Researcher: The target is a bacterial TIGR04076 family protein: MMAKVRITVVKRPVHEDLIDAYINKERYPDGFGRCPLWDEKKEFIVENWPDEPADFPCDWAWTDIQRDVAMLLFGANPPWMARPGTAISCCSDGFRPVSFLLERIEE

The starting nanobody, numbered sequentially along its chain, is: QVQLVESGGGLVRTGGSLRLSCAASGSTSGIYLWKWYRQAPGLQREWIATIVRTGGVSYASSVEGRFTGSRENEETVYLYLNNLEPEDTAVYYCEVVDLFRSKSYWGQGTQVTVSS

Modeller: Every structure and outcome here is a prediction, and none rests on a binding measurement.

Researcher: What do T54→A and V57→G, both in the binder's CDR2, do?

Modeller: The modelled interaction gets weaker. Both original residues only graze the target, around its A54, D55 and D59. The alanine keeps no lasting contact, and the glycine stays marginal. Binder L99 and F100 pick up contacts with target R96 and F32, but binder Y32 loses its hydrogen bond to the backbone of target D59. Trimming CDR2 may shift the neighboring loops. The starting design remains the parent.

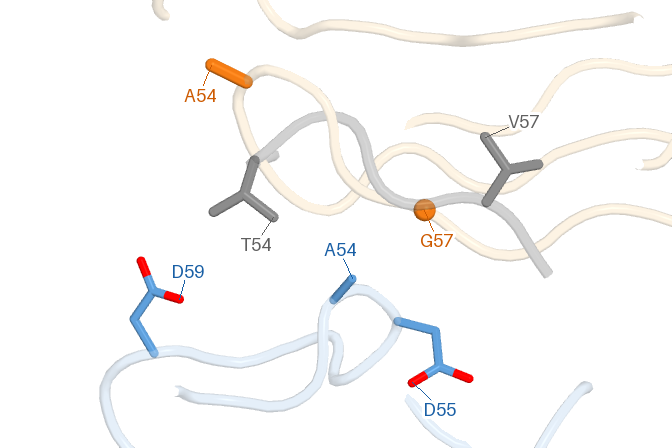
T54→A and V57→G are shown near target A54, D55 and D59, with old side chains gray, new ones orange and target residues blue. Throughout, dashed lines are the polar contacts of just the one model drawn; only those that persist from model to model count as bonds in the text.

Researcher: What about L33→F in CDR1 with F100→E in CDR3?

Modeller: That variant scores far below the parent. Binder L33 rests against target L37 and P57, while the backbone of binder F100 hydrogen-bonds to target Y28. The variant has no reliable placement on the target, so its contacts are unknown. A rigid ring may fit poorly in the leucine's place, but either edit could be responsible.

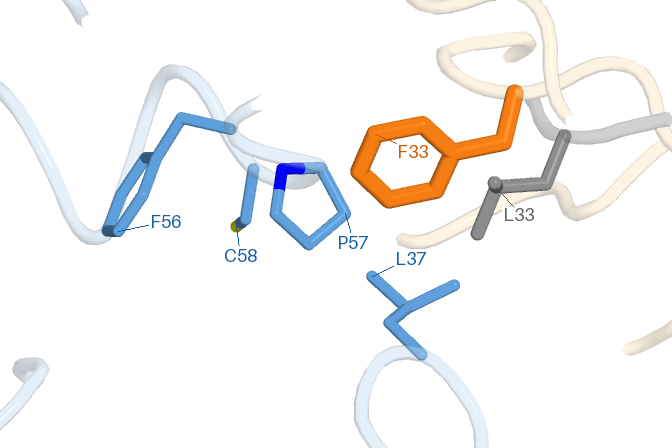
L33→F is shown with target L37, F56, P57 and C58.

Researcher: And G56→F in CDR2 with K103→E in CDR3?

Modeller: These are predicted to diminish binding sharply. In the parent, binder G56 brushes target A54 and D55, and binder K103 lies near target D30. The variant's position is too uncertain to read contacts from. Plausibly the ring crowds a spot suited to glycine, or the glutamate repels the target's aspartate.

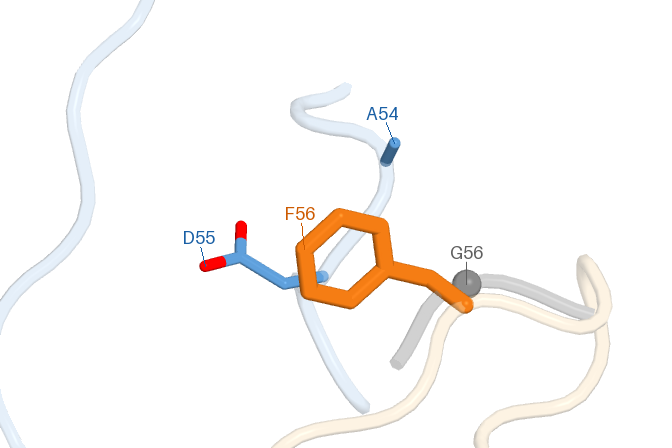
G56→F is shown beside target A54 and D55.

Researcher: How does K35→F in CDR1 fare with V52→E in CDR2?

Modeller: It is a large predicted loss. Binder K35 forms a salt bridge with target E40, and binder V52 lies against target D55 and P57. No dependable arrangement emerges for the variant. Phenylalanine cannot supply the lysine's charge, and glutamate would bring an acid next to target D55, so both edits are suspect.

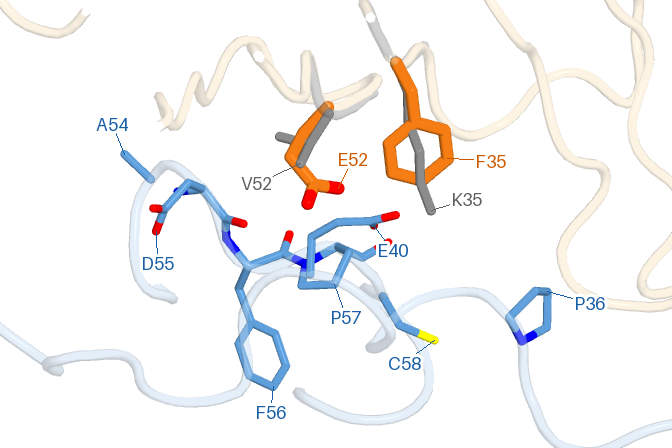
V52→E and K35→F are shown near target E40, D55 and P57, with the variant laid onto the parent's pose.

Researcher: What happens with T54→K in CDR2 and L99→M in CDR3?

Modeller: The modelled interaction gets stronger. Where the threonine hardly reached the target, the longer, positive lysine forms a salt bridge with target E52. Methionine keeps the leucine's hydrophobic contact with target L37. The new charge pair is the likelier explanation, although the edits are not tested apart. Both carry forward into the new parent.

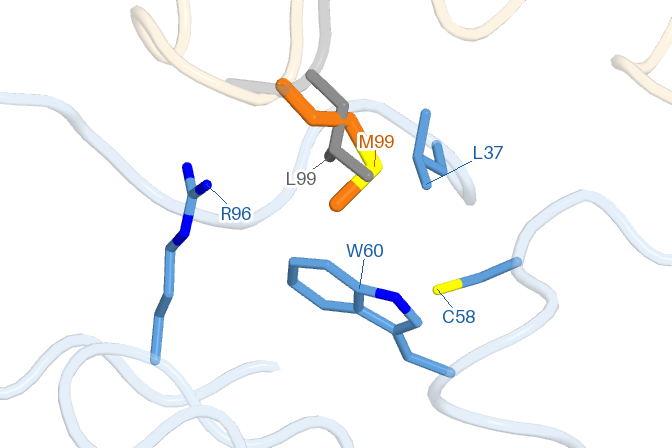
L99→M is shown with target L37, C58, W60 and R96.

Researcher: From there, what do K54→Y and F100→I do?

Modeller: Together they score far below the parent. The tyrosine touches and hydrogen-bonds to target D59, but the salt bridge with target E52 is gone. Isoleucine keeps the backbone hydrogen bond that binder F100 makes to target Y28. The neutral ring may be a poor trade for the lysine, though the isoleucine could also contribute.

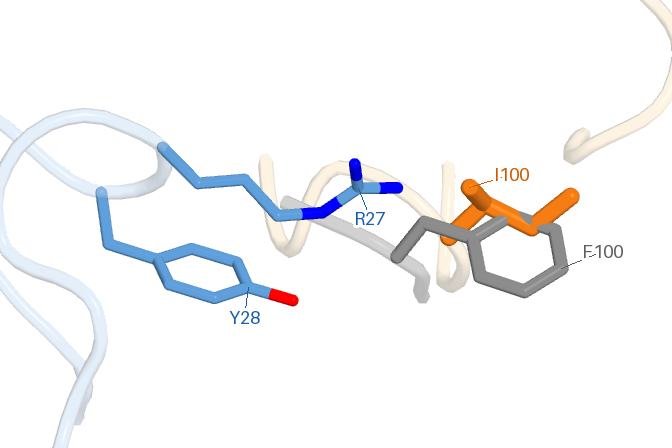
F100→I is shown beside target R27 and Y28.

Researcher: What about F100→D and S102→F, both in CDR3?

Modeller: This pair is predicted to boost binding. The backbone hydrogen bond from binder position 100 moves from target Y28 to R27. Binder S102 touched target F32 and hydrogen-bonded to R96; the phenylalanine gives up that bond but lies against target Y28, F32 and R96. Binder K103 also gains a salt bridge with target D30. The loop seems to settle more favorably along this aromatic and charged patch, and the variant becomes the parent.

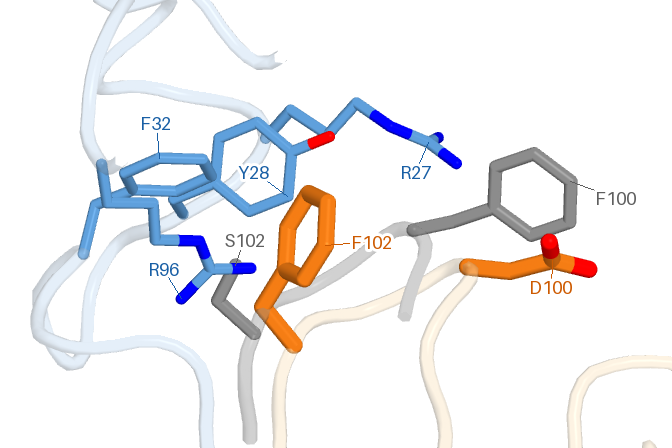
S102→F and F100→D are shown with target R27, Y28, F32 and R96.

Researcher: And L33→K in CDR1 with K103→Y in CDR3?

Modeller: The modelled interaction gets much weaker. The edits remove the leucine that meets target L37 and P57 and the lysine that pairs with target D30, and the variant cannot be placed with confidence. A charge is probably unwelcome against those nonpolar residues, and tyrosine cannot form the salt bridge.

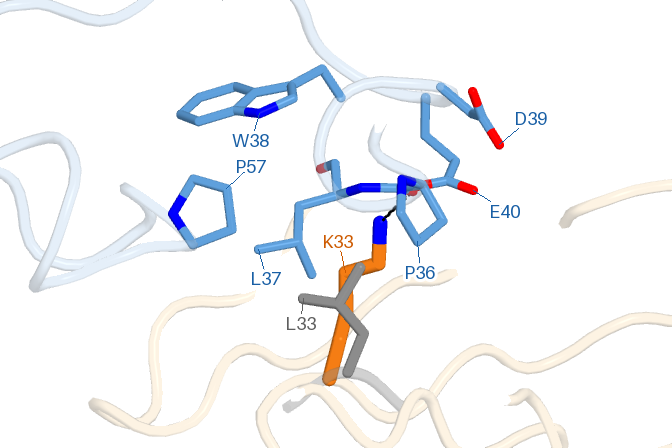
L33→K is shown with target P36, L37, E40 and P57.

Researcher: How do M99→F and D100→G in CDR3 compare?

Modeller: They score below the parent. Binder M99 nestles against target P36 and L37, whereas the phenylalanine only skims target R27. The glycine loses the backbone bond to R27 and just grazes target R96. Binder V97 leaves target P36, and binder K103 loses its salt bridge. Binder Y32 and K35 gain contacts, but these apparently cannot make up for a displaced CDR3.

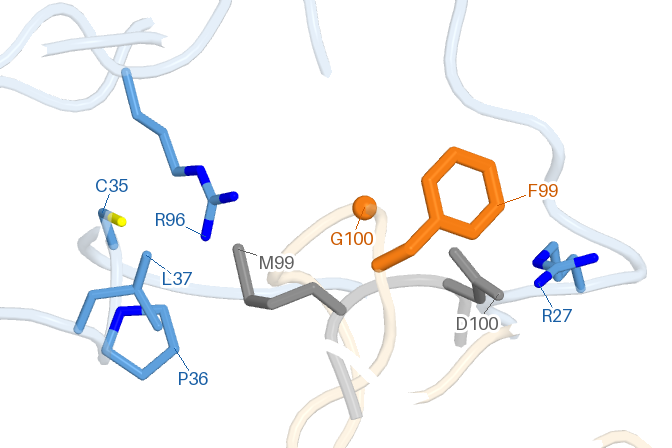
M99→F and D100→G are shown with target R27, P36, L37 and R96.

Researcher: What comes of K35→V in CDR1 with M99→W in CDR3?

Modeller: A large predicted loss. Neither new residue holds a lasting contact, so the salt bridge to target E40 and the methionine's fit against target P36 and L37 both vanish. Binder V97 and K103 lose their partners again. That happens with both aromatic replacements at binder position 99, which suggests a ring fits badly there, though each comes with another edit.

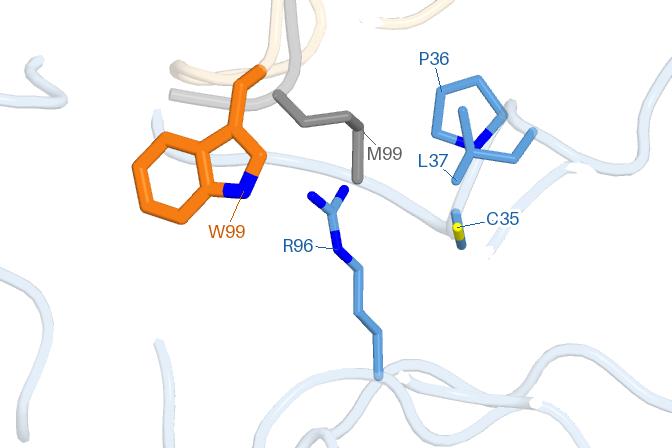
M99→W is shown with target C35, P36, L37 and R96.

Researcher: What about V52→T in CDR2 and F102→D in CDR3?

Modeller: The result is a predicted gain. Threonine is about the size of valine and stays against target D55; it loses the contact with P57 but hydrogen-bonds to the backbone of target A54. The aspartate still touches target Y28 and F32, and turns the simple contact with R96 into a salt bridge. Binder Y32 also reaches target C58, and binder K54 meets target A54. Both edits seem to match polar groups to nearby partners, and both join the parent.

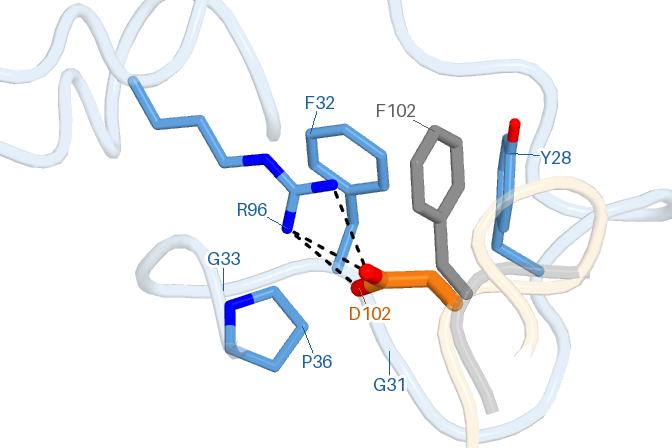
F102→D is shown with target Y28, F32, P36 and R96.

Researcher: And L33→I in CDR1 with D100→G in CDR3?

Modeller: That variant falls far below the parent in the predictions. Isoleucine keeps the leucine's contact with target L37 but misses P57. The glycine backbone keeps the hydrogen bond to target R27 and adds one to Y28, while binder Y32 and R53 gain polar contacts with target D59. These contacts don't account for so large a drop. Isoleucine's different branching or a floppier CDR3 might matter.

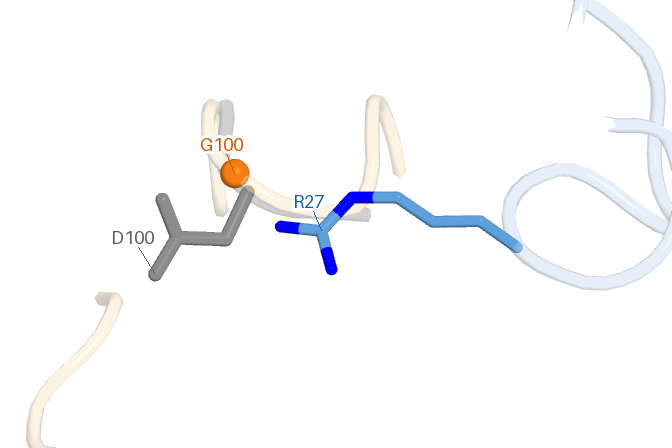
D100→G is shown beside target R27.

Researcher: What do K54→R in CDR2 and D102→S in CDR3 do?

Modeller: The modelled interaction is essentially unchanged. In this parent, binder K54 lies against target E52 and A54 without a salt bridge; arginine keeps those contacts and forms one with E52. Serine stays against target Y28 and F32 but loses the salt bridge to R96. The gain and loss may cancel, and the parent stays.

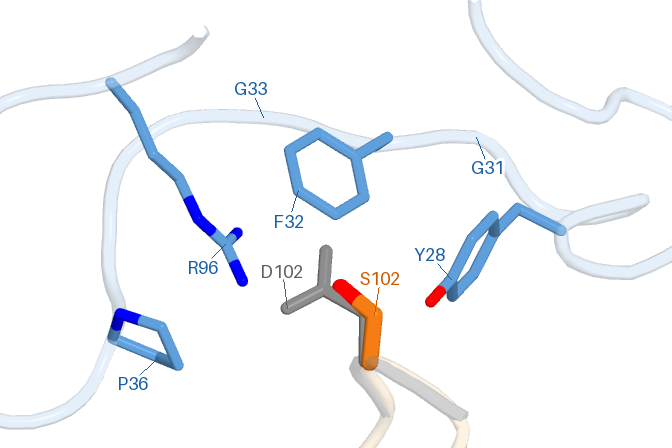
D102→S is shown with target Y28, F32, P36 and R96.

Researcher: How about L33→M in CDR1 with G56→K in CDR2?

Modeller: They are predicted to diminish binding greatly. Methionine touches target L37 and P57 as leucine does, and the new lysine presses against target A54 and D55, which the glycine only brushed. Binder K54 trades its close fit against target E52 for salt bridges to E52 and D59, and binder D102 bonds to the backbone of target G33. Binder Y32 loses target C58. The contacts leave the drop unexplained, so extra salt bridges are no guarantee of a better prediction.

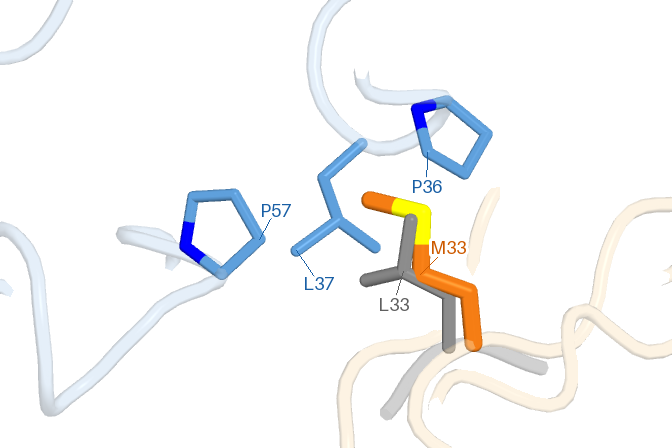
L33→M is shown with target P36, L37 and P57.

Researcher: And Y32→S in CDR1 with K54→L in CDR2?

Modeller: The modelled interaction gets weaker. Binder Y32 covers target L37 and C58, while the small serine scarcely reaches L37. Leucine keeps the lysine's contacts with target E52 and A54 but carries no charge. Binder G56 gains a backbone hydrogen bond with target A54, which seems too little to offset the missing ring and charge.

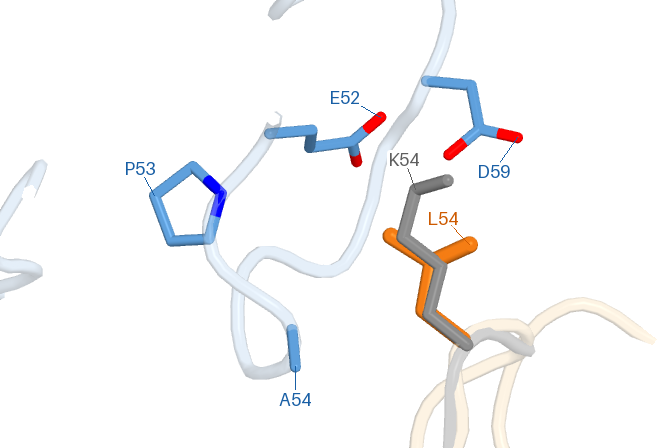
K54→L is shown with target E52, P53, A54 and D59.

Researcher: What happens with V97→M and D102→F in CDR3?

Modeller: The variant scores far below the parent. Methionine touches target P36, as the valine does. Phenylalanine spreads across target Y28, F32, G33, P36 and R96 but gives up the salt bridge, and binder R101 ends up near target R27, a like charge. Since F102 belonged to an earlier improved parent, the ring is unlikely to be unsuitable in itself. The lost charge pair, the repulsion or the longer side chain at binder position 97 could each contribute.

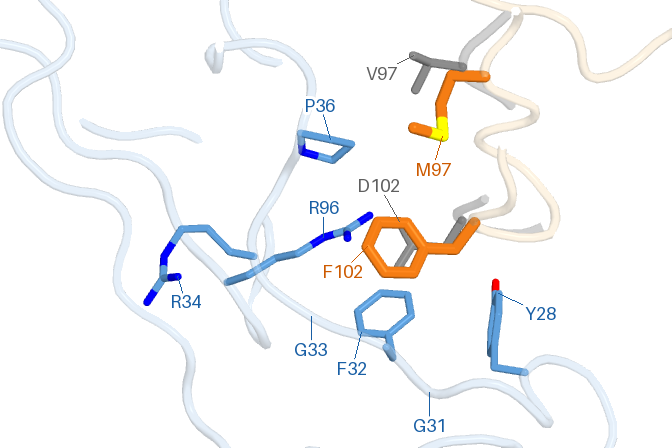
D102→F and V97→M are shown with target Y28, F32, G33, P36 and R96.

Researcher: Which design is best overall?

Modeller: The parent carrying V52→T, T54→K, L99→M, F100→D and S102→D. It scores far above the starting design, and its predicted interface is confident. Its sequence is: QVQLVESGGGLVRTGGSLRLSCAASGSTSGIYLWKWYRQAPGLQREWIATITRKGGVSYASSVEGRFTGSRENEETVYLYLNNLEPEDTAVYYCEVVDMDRDKSYWGQGTQVTVSS

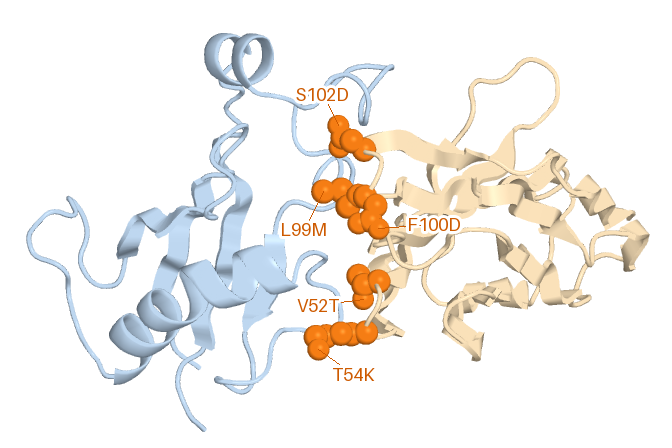
The whole final complex is shown with the target pale blue, the binder pale orange and the side chains that differ from the start as orange spheres.

Researcher: What does this target want from a binder?

Modeller: The predictions favor a hydrophobic center surrounded by matched charges. Binder Y32, L33, V97 and M99 cover target P36, L37, P57 and C58, with a ring favored at 32, leucine at 33, a compact residue at 97 and a non-aromatic hydrophobic chain at 99. Target E40 is held by binder K35, with framework Y37 and W47 alongside.

In CDR2, they favor a small hydrogen-bonding residue at 52 for the backbone of target A54, and lysine or arginine at 54 beside target E52. In CDR3, they favor aspartate at 100, whose backbone bonds to target R27, aspartate at 102 facing target R96, and lysine at 103 facing target D30.

They disfavor replacing binder L33, even conservatively, removing the positive charge at binder positions 35, 54 or 103, and placing bulk at 56, a ring at 99 or glycine at 100. Because every variant pairs its edits, these preferences for single positions remain inferences.